# Fitting a minibinder to a bacterial VOC family protein

The target, a bacterial VOC family protein, poses a problem of mixed chemistry. Its strands expose aromatic and aliphatic side chains right beside histidines, carboxylates and a lysine, and the surrounding loops add more charge. A binder has to cover the greasy patches without leaving their polar neighbors cut off from both water and hydrogen-bond partners.

Target sequence: MEEMSHQEQTVRPGVYLHHVHMVTHDMERTCGFYIEHFGGKIVFDDLIDGDRNVFMVVGKGRLHFFESRKSPPPERNAFHHLGMMVEDLDDFVGRLRRSGVAVSEIVRTPGGGFAMTSGPDNVKIELFEVRDPVARRNFVDE

The starting design is a helical minibinder of 73 residues: MDYDLEDPIEVEQAFDEYVMKVYAENGGKDTYEELEKLLEDFYEENGVEPTDDSYANFEGTYQMLKVHFYFAR

A model of the two together, with the target as the first chain:
Amino acid sequence: MEEMSHQEQTVRPGVYLHHVHMVTHDMERTCGFYIEHFGGKIVFDDLIDGDRNVFMVVGKGRLHFFESRKSPPPERNAFHHLGMMVEDLDDFVGRLRRSGVAVSEIVRTPGGGFAMTSGPDNVKIELFEVRDPVARRNFVDE
Amino acid sequence: MDYDLEDPIEVEQAFDEYVMKVYAENGGKDTYEELEKLLEDFYEENGVEPTDDSYANFEGTYQMLKVHFYFAR
Repeated sequence: MEEMSHQEQTVRPGVYLHHVHMVTHDMERTCGFYIEHFGGKIVFDDLIDGDRNVFMVVGKGRLHFFESRKSPPPERNAFHHLGMMVEDLDDFVGRLRRSGVAVSEIVRTPGGGFAMTSGPDNVKIELFEVRDPVARRNFVDE
Repeated sequence: MDYDLEDPIEVEQAFDEYVMKVYAENGGKDTYEELEKLLEDFYEENGVEPTDDSYANFEGTYQMLKVHFYFAR
């Protein structure tokens, strides 16, 4: 019997790239660009504590936008972080820490939790889980 | 986490972790202006001048925090 080398192919990691979070200074222009050229579909468009937020599905992935309260610095790109949906946040964070990857404390919310880490070249990464079924409707697409 | 607070990137990461903790401890009720003041105090205490990038990062972190607490309500 041949065992696949060191379990590399036996288990799903329990994580997927859920969204890219970005700032916009003109929500209509930005959303229009992705809708027209990339087939984006808005699944949430509302104020979150006074600030407009839009969640957009683009194929099998998501773009999340917030409307800035401030003018952006010149030439700054809009990228803020990668949002990684995690099946079991405690387990995933534990594995990262045991591997020597620095991860923030986990912030618990009634609907789930999240933590932050960094990838190579200063990529900001949010690791999050959503356990509450009602909240999940806003983050899990069929 | 242990941060090298002479590295501006690590100051930003340390502040992100700090503001996440404060926001959660206050039940997701801090305003943008309250947390912006916290940013300015944190950077001053560490001898680092916040840049336009520092404020832009903070705005995104604040919006991320709000999303988590909004849908949890």

Every structure and binding change described here is a computational prediction, not an experimental observation. Each variant is made from the best design so far and compared with it.

## Helix 3 and the target's His80 region

The first variant carries Asn57Asp, and predicted binding is unchanged. The binder's Asn57, on helix 3, hydrogen-bonds to the target's His80 and Lys124. Aspartate keeps a backbone bond to His80 and forms a salt bridge with Lys124, but gives up the side-chain bond to the histidine, as does the binder's Thr61. The exchange seems about even, and the starting design stays.

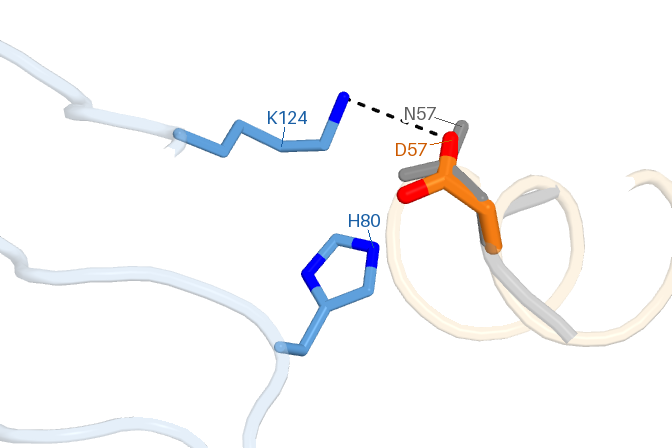
Asn57Asp beside the target's His80 and Lys124, with the old side chain gray, the new one orange and target residues blue. These views use one predicted model apiece and draw its polar contacts as dashes; the text counts only contacts that most of the models share.

Ile9Thr, Asp52Lys and Ala56Asp together leave predicted affinity about the same. On helix 1, threonine only grazes the target's Asn122, which isoleucine rested against. On helix 3, Lys52 gains a contact with the target's Pro72, while Asp56 remains as peripheral as alanine was. These may be minor positions, or their effects may cancel. None of the edits is kept.

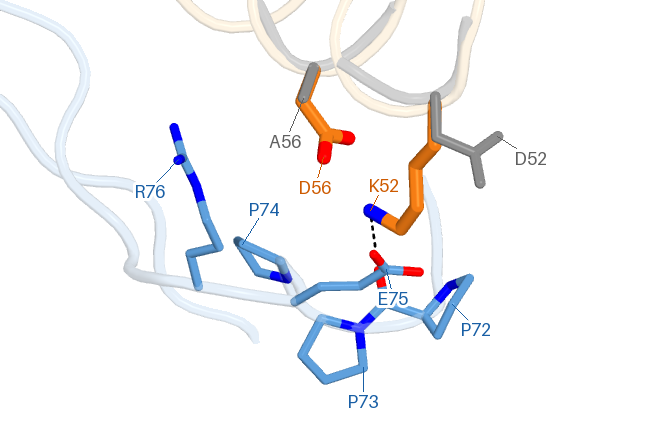
Asp52Lys and Ala56Asp near the target's stretch from Pro72 to Arg76.

With Thr61Val, the modelled interface holds steady. Valine resembles threonine in shape but has no hydroxyl, so the side-chain hydrogen bond to the target's His80 disappears while the backbone bond survives. The hydroxyl apparently adds little, perhaps because it bonds about as well to water. Thr61 stays.

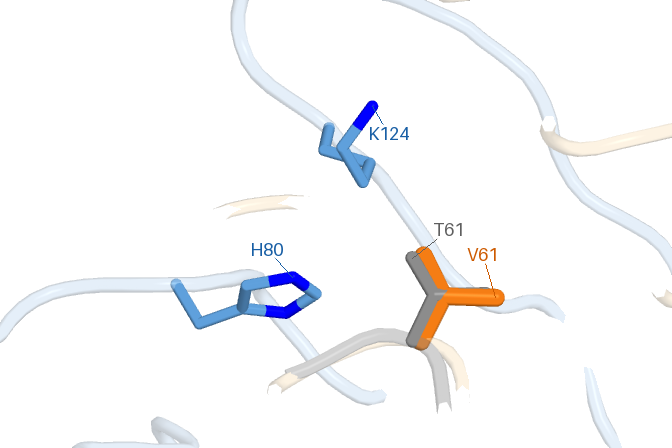
Thr61Val with the target's His80 and Lys124.

## Helices 2 and 3, from the basic loop to the strands

Combining Tyr32Phe, Asn57Asp and His68Asn improves predicted binding. Phe32, on helix 2, still lies against the target's Arg69 and Lys70, without tyrosine's hydrogen bond to the latter. Asp57 again pairs with Lys124. Asn68, on helix 3, keeps histidine's contact with the target's Phe114 and its hydrogen bond to Glu126, loses touch with Phe128, and adds a backbone bond to Thr109. Nearby, the binder's Phe69 and Phe71 reach the target's Pro110 and Ala135, respectively.

The smaller residue at 68 may let the end of the helix settle more closely. Asn57Asp made no difference alone, which points toward the other two edits without separating them. All three are carried forward.

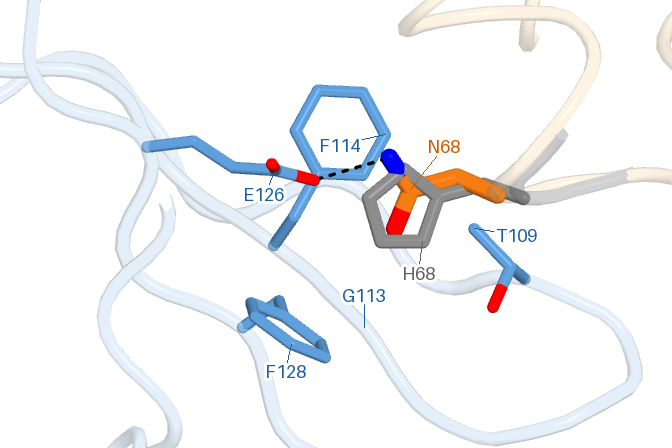
His68Asn among the target's Thr109, Phe114, Glu126 and Phe128.

Predicted affinity is unchanged by Glu36Trp. This helix 2 glutamate forms a salt bridge with the target's Lys70, and tryptophan lies against the same lysine instead. Lysine offers both a charged tip and a hydrocarbon stem, so either kind of partner can plausibly serve. Glu36 is retained.

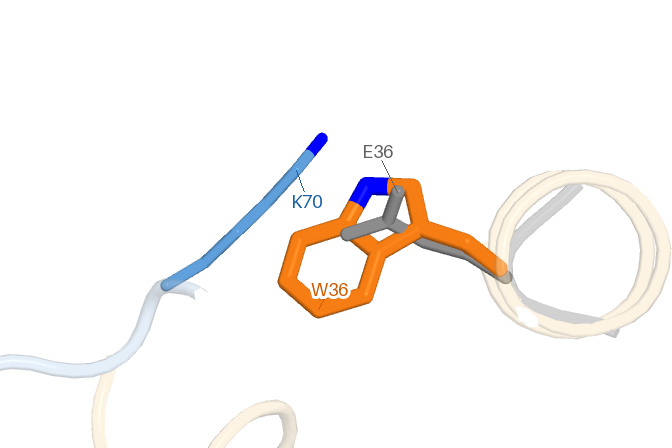
Glu36Trp next to the target's Lys70.

A variant with Tyr55His, Glu59Ser and Ala72Ile also shows no change in predicted binding. The binder's Glu59 makes a web of hydrogen bonds along the target's Ser68 to Ser71, of which serine keeps only the one to the Arg69 backbone. His55 gains contact with the target's Lys70, while Ile72 loses alanine's contacts with Pro110 and Asp132. New contacts from the binder's Asp53 and Ala56 may help offset these losses. The edits are set aside.

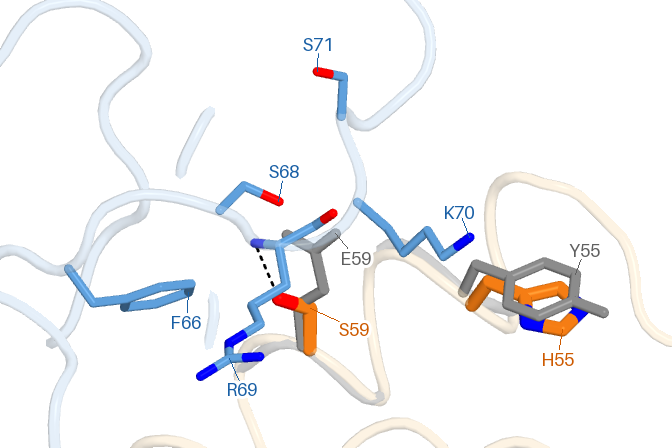
Glu59Ser and Tyr55His along the target's Ser68, Arg69, Lys70 and Ser71.

## The target-facing side of helix 3

Gly60Arg reduces predicted binding. Glycine only skims the target's Phe66 and His80, whereas arginine presses against both, reaches Ala78, and hydrogen-bonds to the backbone of Asn77 and Phe79. However, it brings positive charge close to the target's Arg76. The binder's Asp57 and Thr61 also lose their backbone bonds to His80, and its Gln63 loses a bond to Asn53. The long side chain probably displaces the helix, costing its neighbors more than it gains. Gly60 stays.

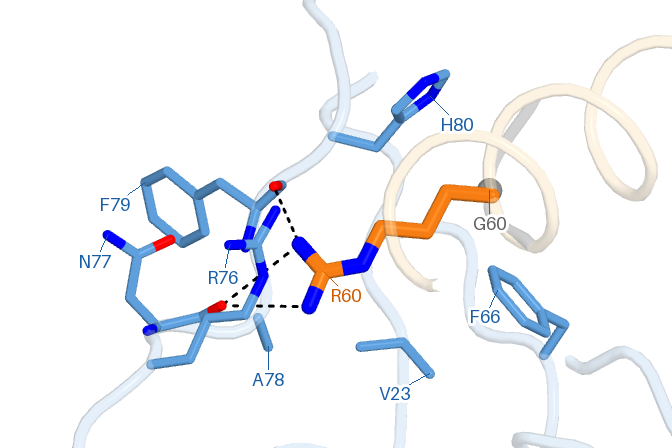
Gly60Arg among the target's Phe66, Arg76, Asn77, Ala78, Phe79 and His80.

The modelled interface deteriorates with Asn68Tyr. The ring touches the target's Thr109, Gly113, Phe114 and Phe128, and tyrosine bonds to the backbone of Gly113 and Glu129. Asparagine's bonds to Glu126 and Thr109 are gone, though, and the binder's Met64, Val67 and Phe69 each lose a hydrophobic contact. Tyrosine seems too bulky here and leaves the target's carboxylate without this partner, so Asn68 remains.

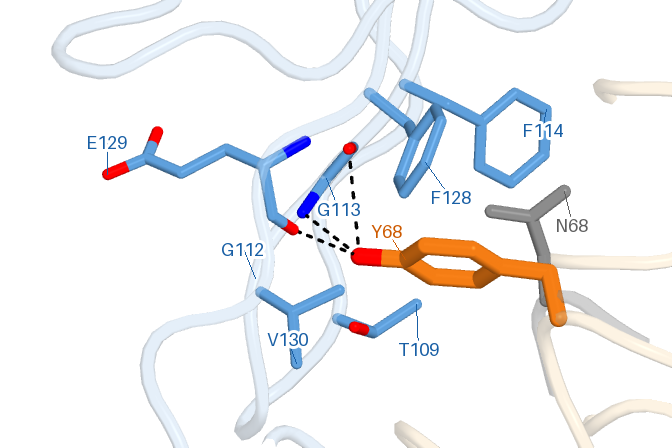
Asn68Tyr with the target's Thr109, Gly113, Phe114, Phe128 and Glu129.

For Lys66Tyr, predicted affinity decreases. The binder's lysine forms a salt bridge with the target's Asp51 and a hydrogen bond to the Ile48 backbone. Tyrosine rests against Ile48 and Asp49 but replaces neither interaction. This acidic edge appears to prefer a positive charge, even with the target's Arg69 nearby. Lys66 is kept.

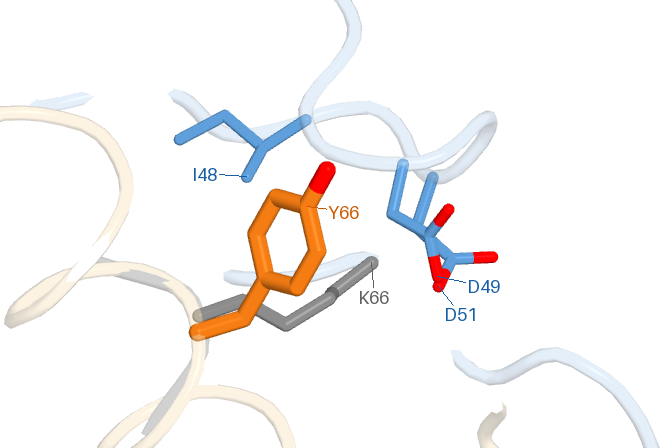
Lys66Tyr beside the target's Ile48, Asp49 and Asp51.

## Around the target's Lys124

Asp57Asn restores the starting residue, and predicted binding is unchanged. The salt bridge with the target's Lys124 gives way to hydrogen bonds with Lys124 and His80. The swap has now made no difference in either direction, which strengthens the inference that the earlier gain came from position 32, position 68 or both. Asp57 stays.

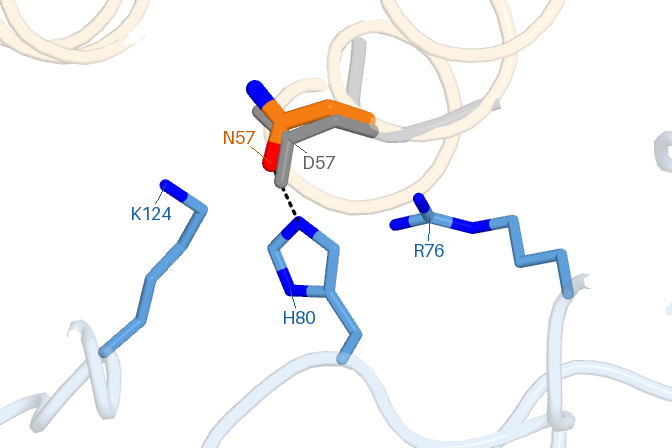
Asp57Asn with the target's Arg76, His80 and Lys124.

Predicted affinity increases with Glu12Gln. On helix 1, the binder's glutamate forms a salt bridge with the target's Lys124, while glutamine merely brushes that lysine and Asn122. The contacts alone do not explain the gain. One possibility is that the binder's Asp16 and Asp57 already satisfy Lys124, so a further carboxylate adds mostly repulsion and the cost of shedding water. This variant becomes the best design so far.

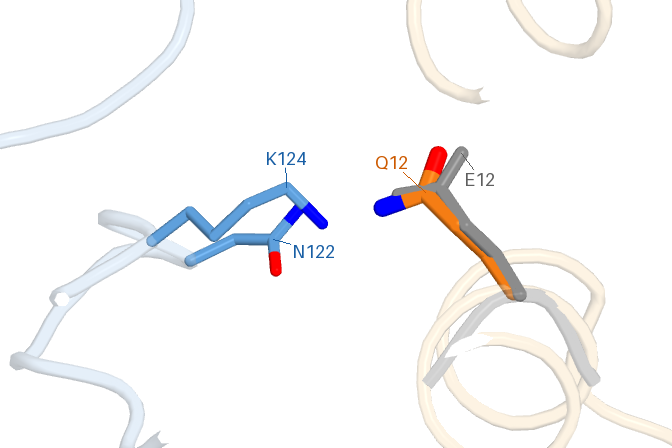
Glu12Gln near the target's Asn122 and Lys124.

## The rim from the target's Ile48 to Lys70

When Phe32Tyr, Glu36Leu and Tyr70Thr are made together, predicted binding is reduced. Tyr32 touches the target's Lys70 instead of Arg69, Leu36 gives up the salt bridge to Lys70 with nothing in its place, and Thr70 still meets the target's Ile48. The binder's Lys66, Phe69 and Ala72 each lose a contact too. Tryptophan was tolerated at 36, so the lost charge is not an obvious culprit, and no single edit can be blamed. All three are dropped.

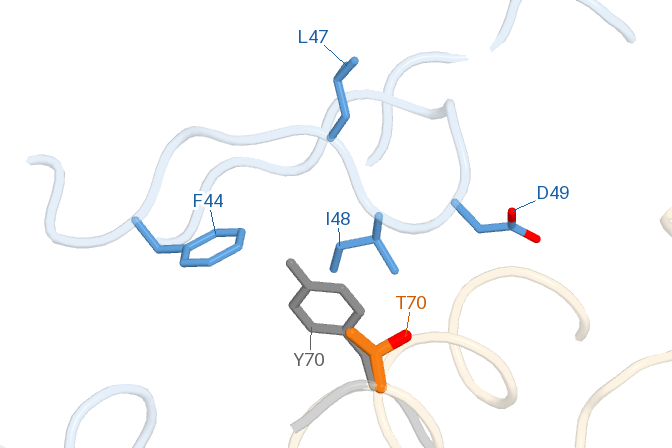
Tyr70Thr with the target's Phe44, Leu47, Ile48 and Asp49.

Tyr62Glu sharply reduces predicted binding, and the model can no longer place the binder with confidence. The tyrosine, on helix 3, has only slight contact with the target's Asp51 and Arg69, so its contacts give little warning. Glutamate might be repelled by the target's Asp49 and Asp51, or the ring might support the binder's own fold. Both explanations are tentative, and Tyr62 stays.

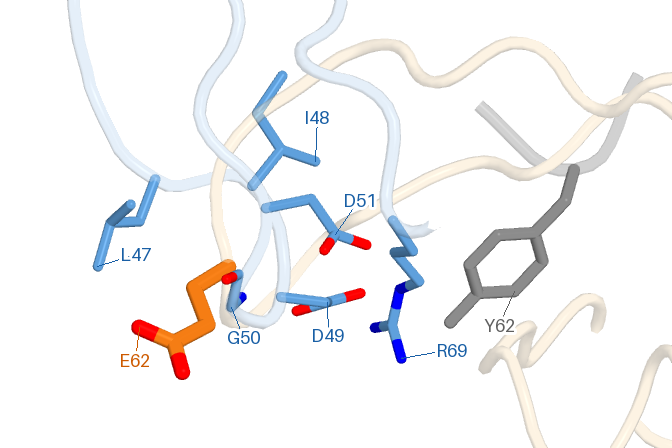
Tyr62Glu laid onto the earlier design's pose, near the target's Asp49, Asp51 and Arg69.

## The binder's C-terminal end and its N-terminal loop

With Val67Ile, the modelled interface improves. Both side chains sit against the target's Phe55 and Phe139, and isoleucine's extra carbon probably fills this aromatic pocket more snugly. Farther back along helix 3, the binder's Ala56 and Glu59 gain hydrogen bonds with the target's Ser71, suggesting a small adjustment of the whole helix. Ile67 is carried forward.

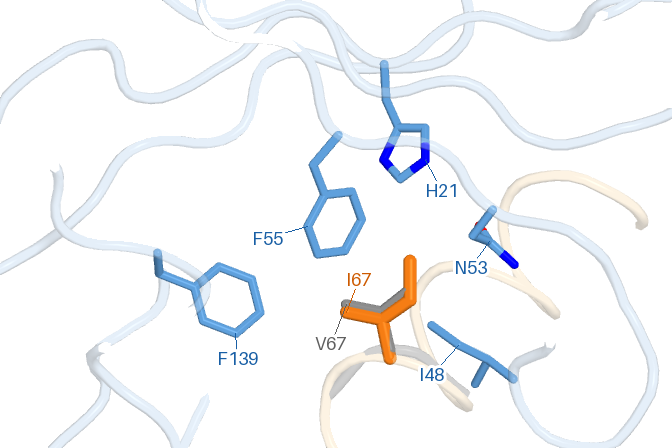
Val67Ile among the target's Ile48, Asn53, Phe55 and Phe139.

Ala72Gly leaves predicted affinity where it was. Without the methyl group, the binder's tail makes only faint contact with the target's Pro110 and Asp132, but its Phe71 gains a backbone-to-backbone hydrogen bond with Gly111. Added flexibility may compensate for the lost packing. Ala72 is retained.

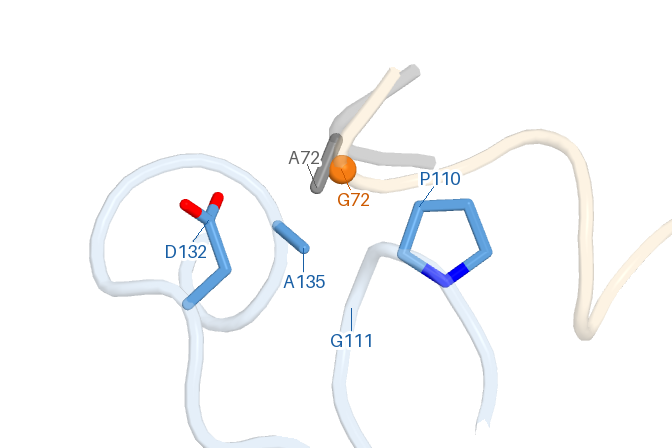
Ala72Gly near the target's Pro110, Gly111, Asp132 and Ala135.

Predicted binding is unchanged by Asp2Asn. Neither residue makes a lasting contact with the target from this spot in the binder's N-terminal loop, so removing the charge presumably has little to act on. Asp2 stays.

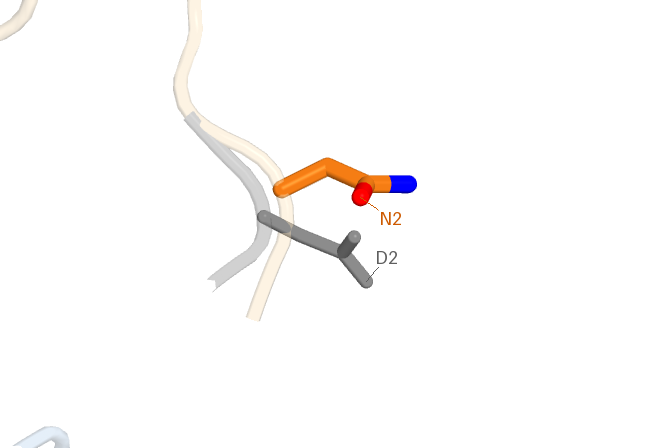
Asp2Asn, with no target residue close enough to be drawn.

## Polar contacts along helix 3

Asn68Thr brings a large decrease in predicted affinity. Threonine still touches the target's Phe114 but makes neither the hydrogen bond to Glu126 nor the backbone bond to Thr109. The binder's Phe69 and Phe71 lose contacts as well. Histidine and asparagine both reach Glu126, while tyrosine and threonine both fail to bond with it, which suggests that donor geometry matters more than size alone. Asn68 is kept.

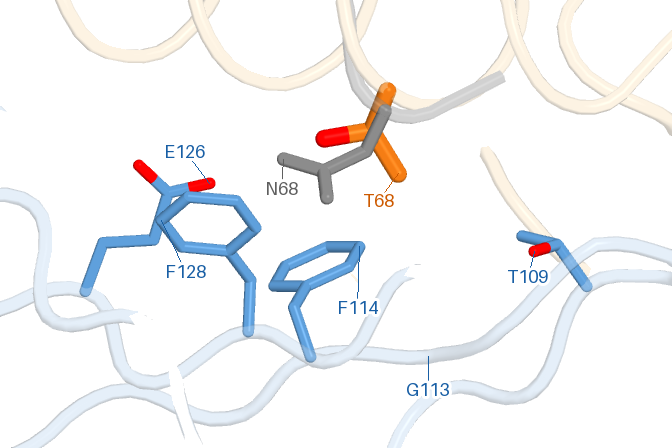
Asn68Thr among the target's Thr109, Phe114, Glu126 and Phe128.

The modelled interface deteriorates with Asp57Ser. Serine keeps the backbone bond to the target's His80 and hydrogen-bonds to Lys124, while the binder's Met20, Glu59 and Ala72 each lose a contact. Charge alone is an unlikely explanation, since neutral asparagine matched aspartate earlier. Serine may simply offer too little, having neither aspartate's salt bridge nor asparagine's extra bond to His80. Asp57 remains.

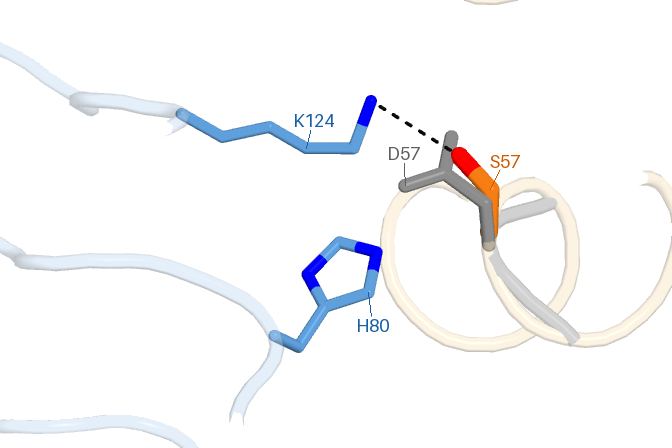
Asp57Ser beside the target's His80 and Lys124.

## What this target wants from a binder

The best design overall carries Glu12Gln, Tyr32Phe, Asn57Asp, Val67Ile and His68Asn. Its predicted binding is greatly improved over the start, and its interface is modelled with confidence.

Final sequence: MDYDLEDPIEVQQAFDEYVMKVYAENGGKDTFEELEKLLEDFYEENGVEPTDDSYADFEGTYQMLKINFYFAR

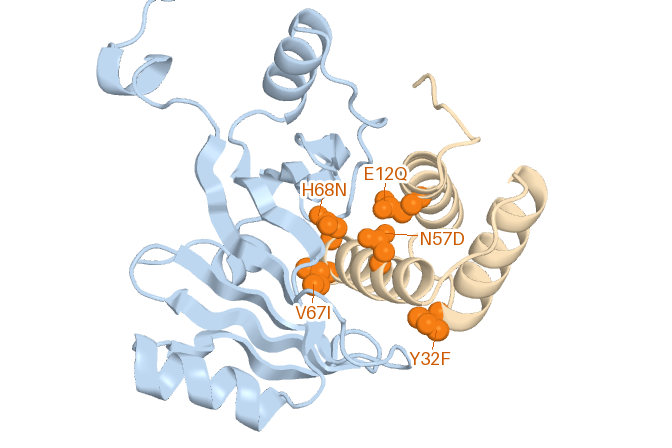
The whole final complex, with the target pale blue, the binder pale orange and the side chains that differ from the start as orange spheres.

The predictions favor a binder whose third helix carries most of the interface, with hydrophobic side chains over the target's aromatic patches. Isoleucine is preferred to valine at binder position 67, against the target's Phe55 and Phe139. The binder's Met20, Met64, Leu65, Phe69 and Phe71 provide much of the remaining hydrophobic cover, although they were never varied.

Among the polar positions, the predictions favor asparagine at 68 to bond with the target's Glu126, lysine at 66 to pair with Asp51, and aspartate or asparagine at 57 to engage His80 and Lys124. Neutral glutamine is preferred to glutamate at 12. Phenylalanine at 32 belongs to the best design, but its own contribution is unresolved. Positions 2, 36, 61 and 72 tolerate some change.

The predictions argue against arginine in place of Gly60, tyrosine at 66 or 68, and serine at 57, and most strongly against threonine at 68 and glutamate at 62. On this surface, they favor modest edits that preserve the seating of helix 3 over bulky ones that gain contacts at their neighbors' expense.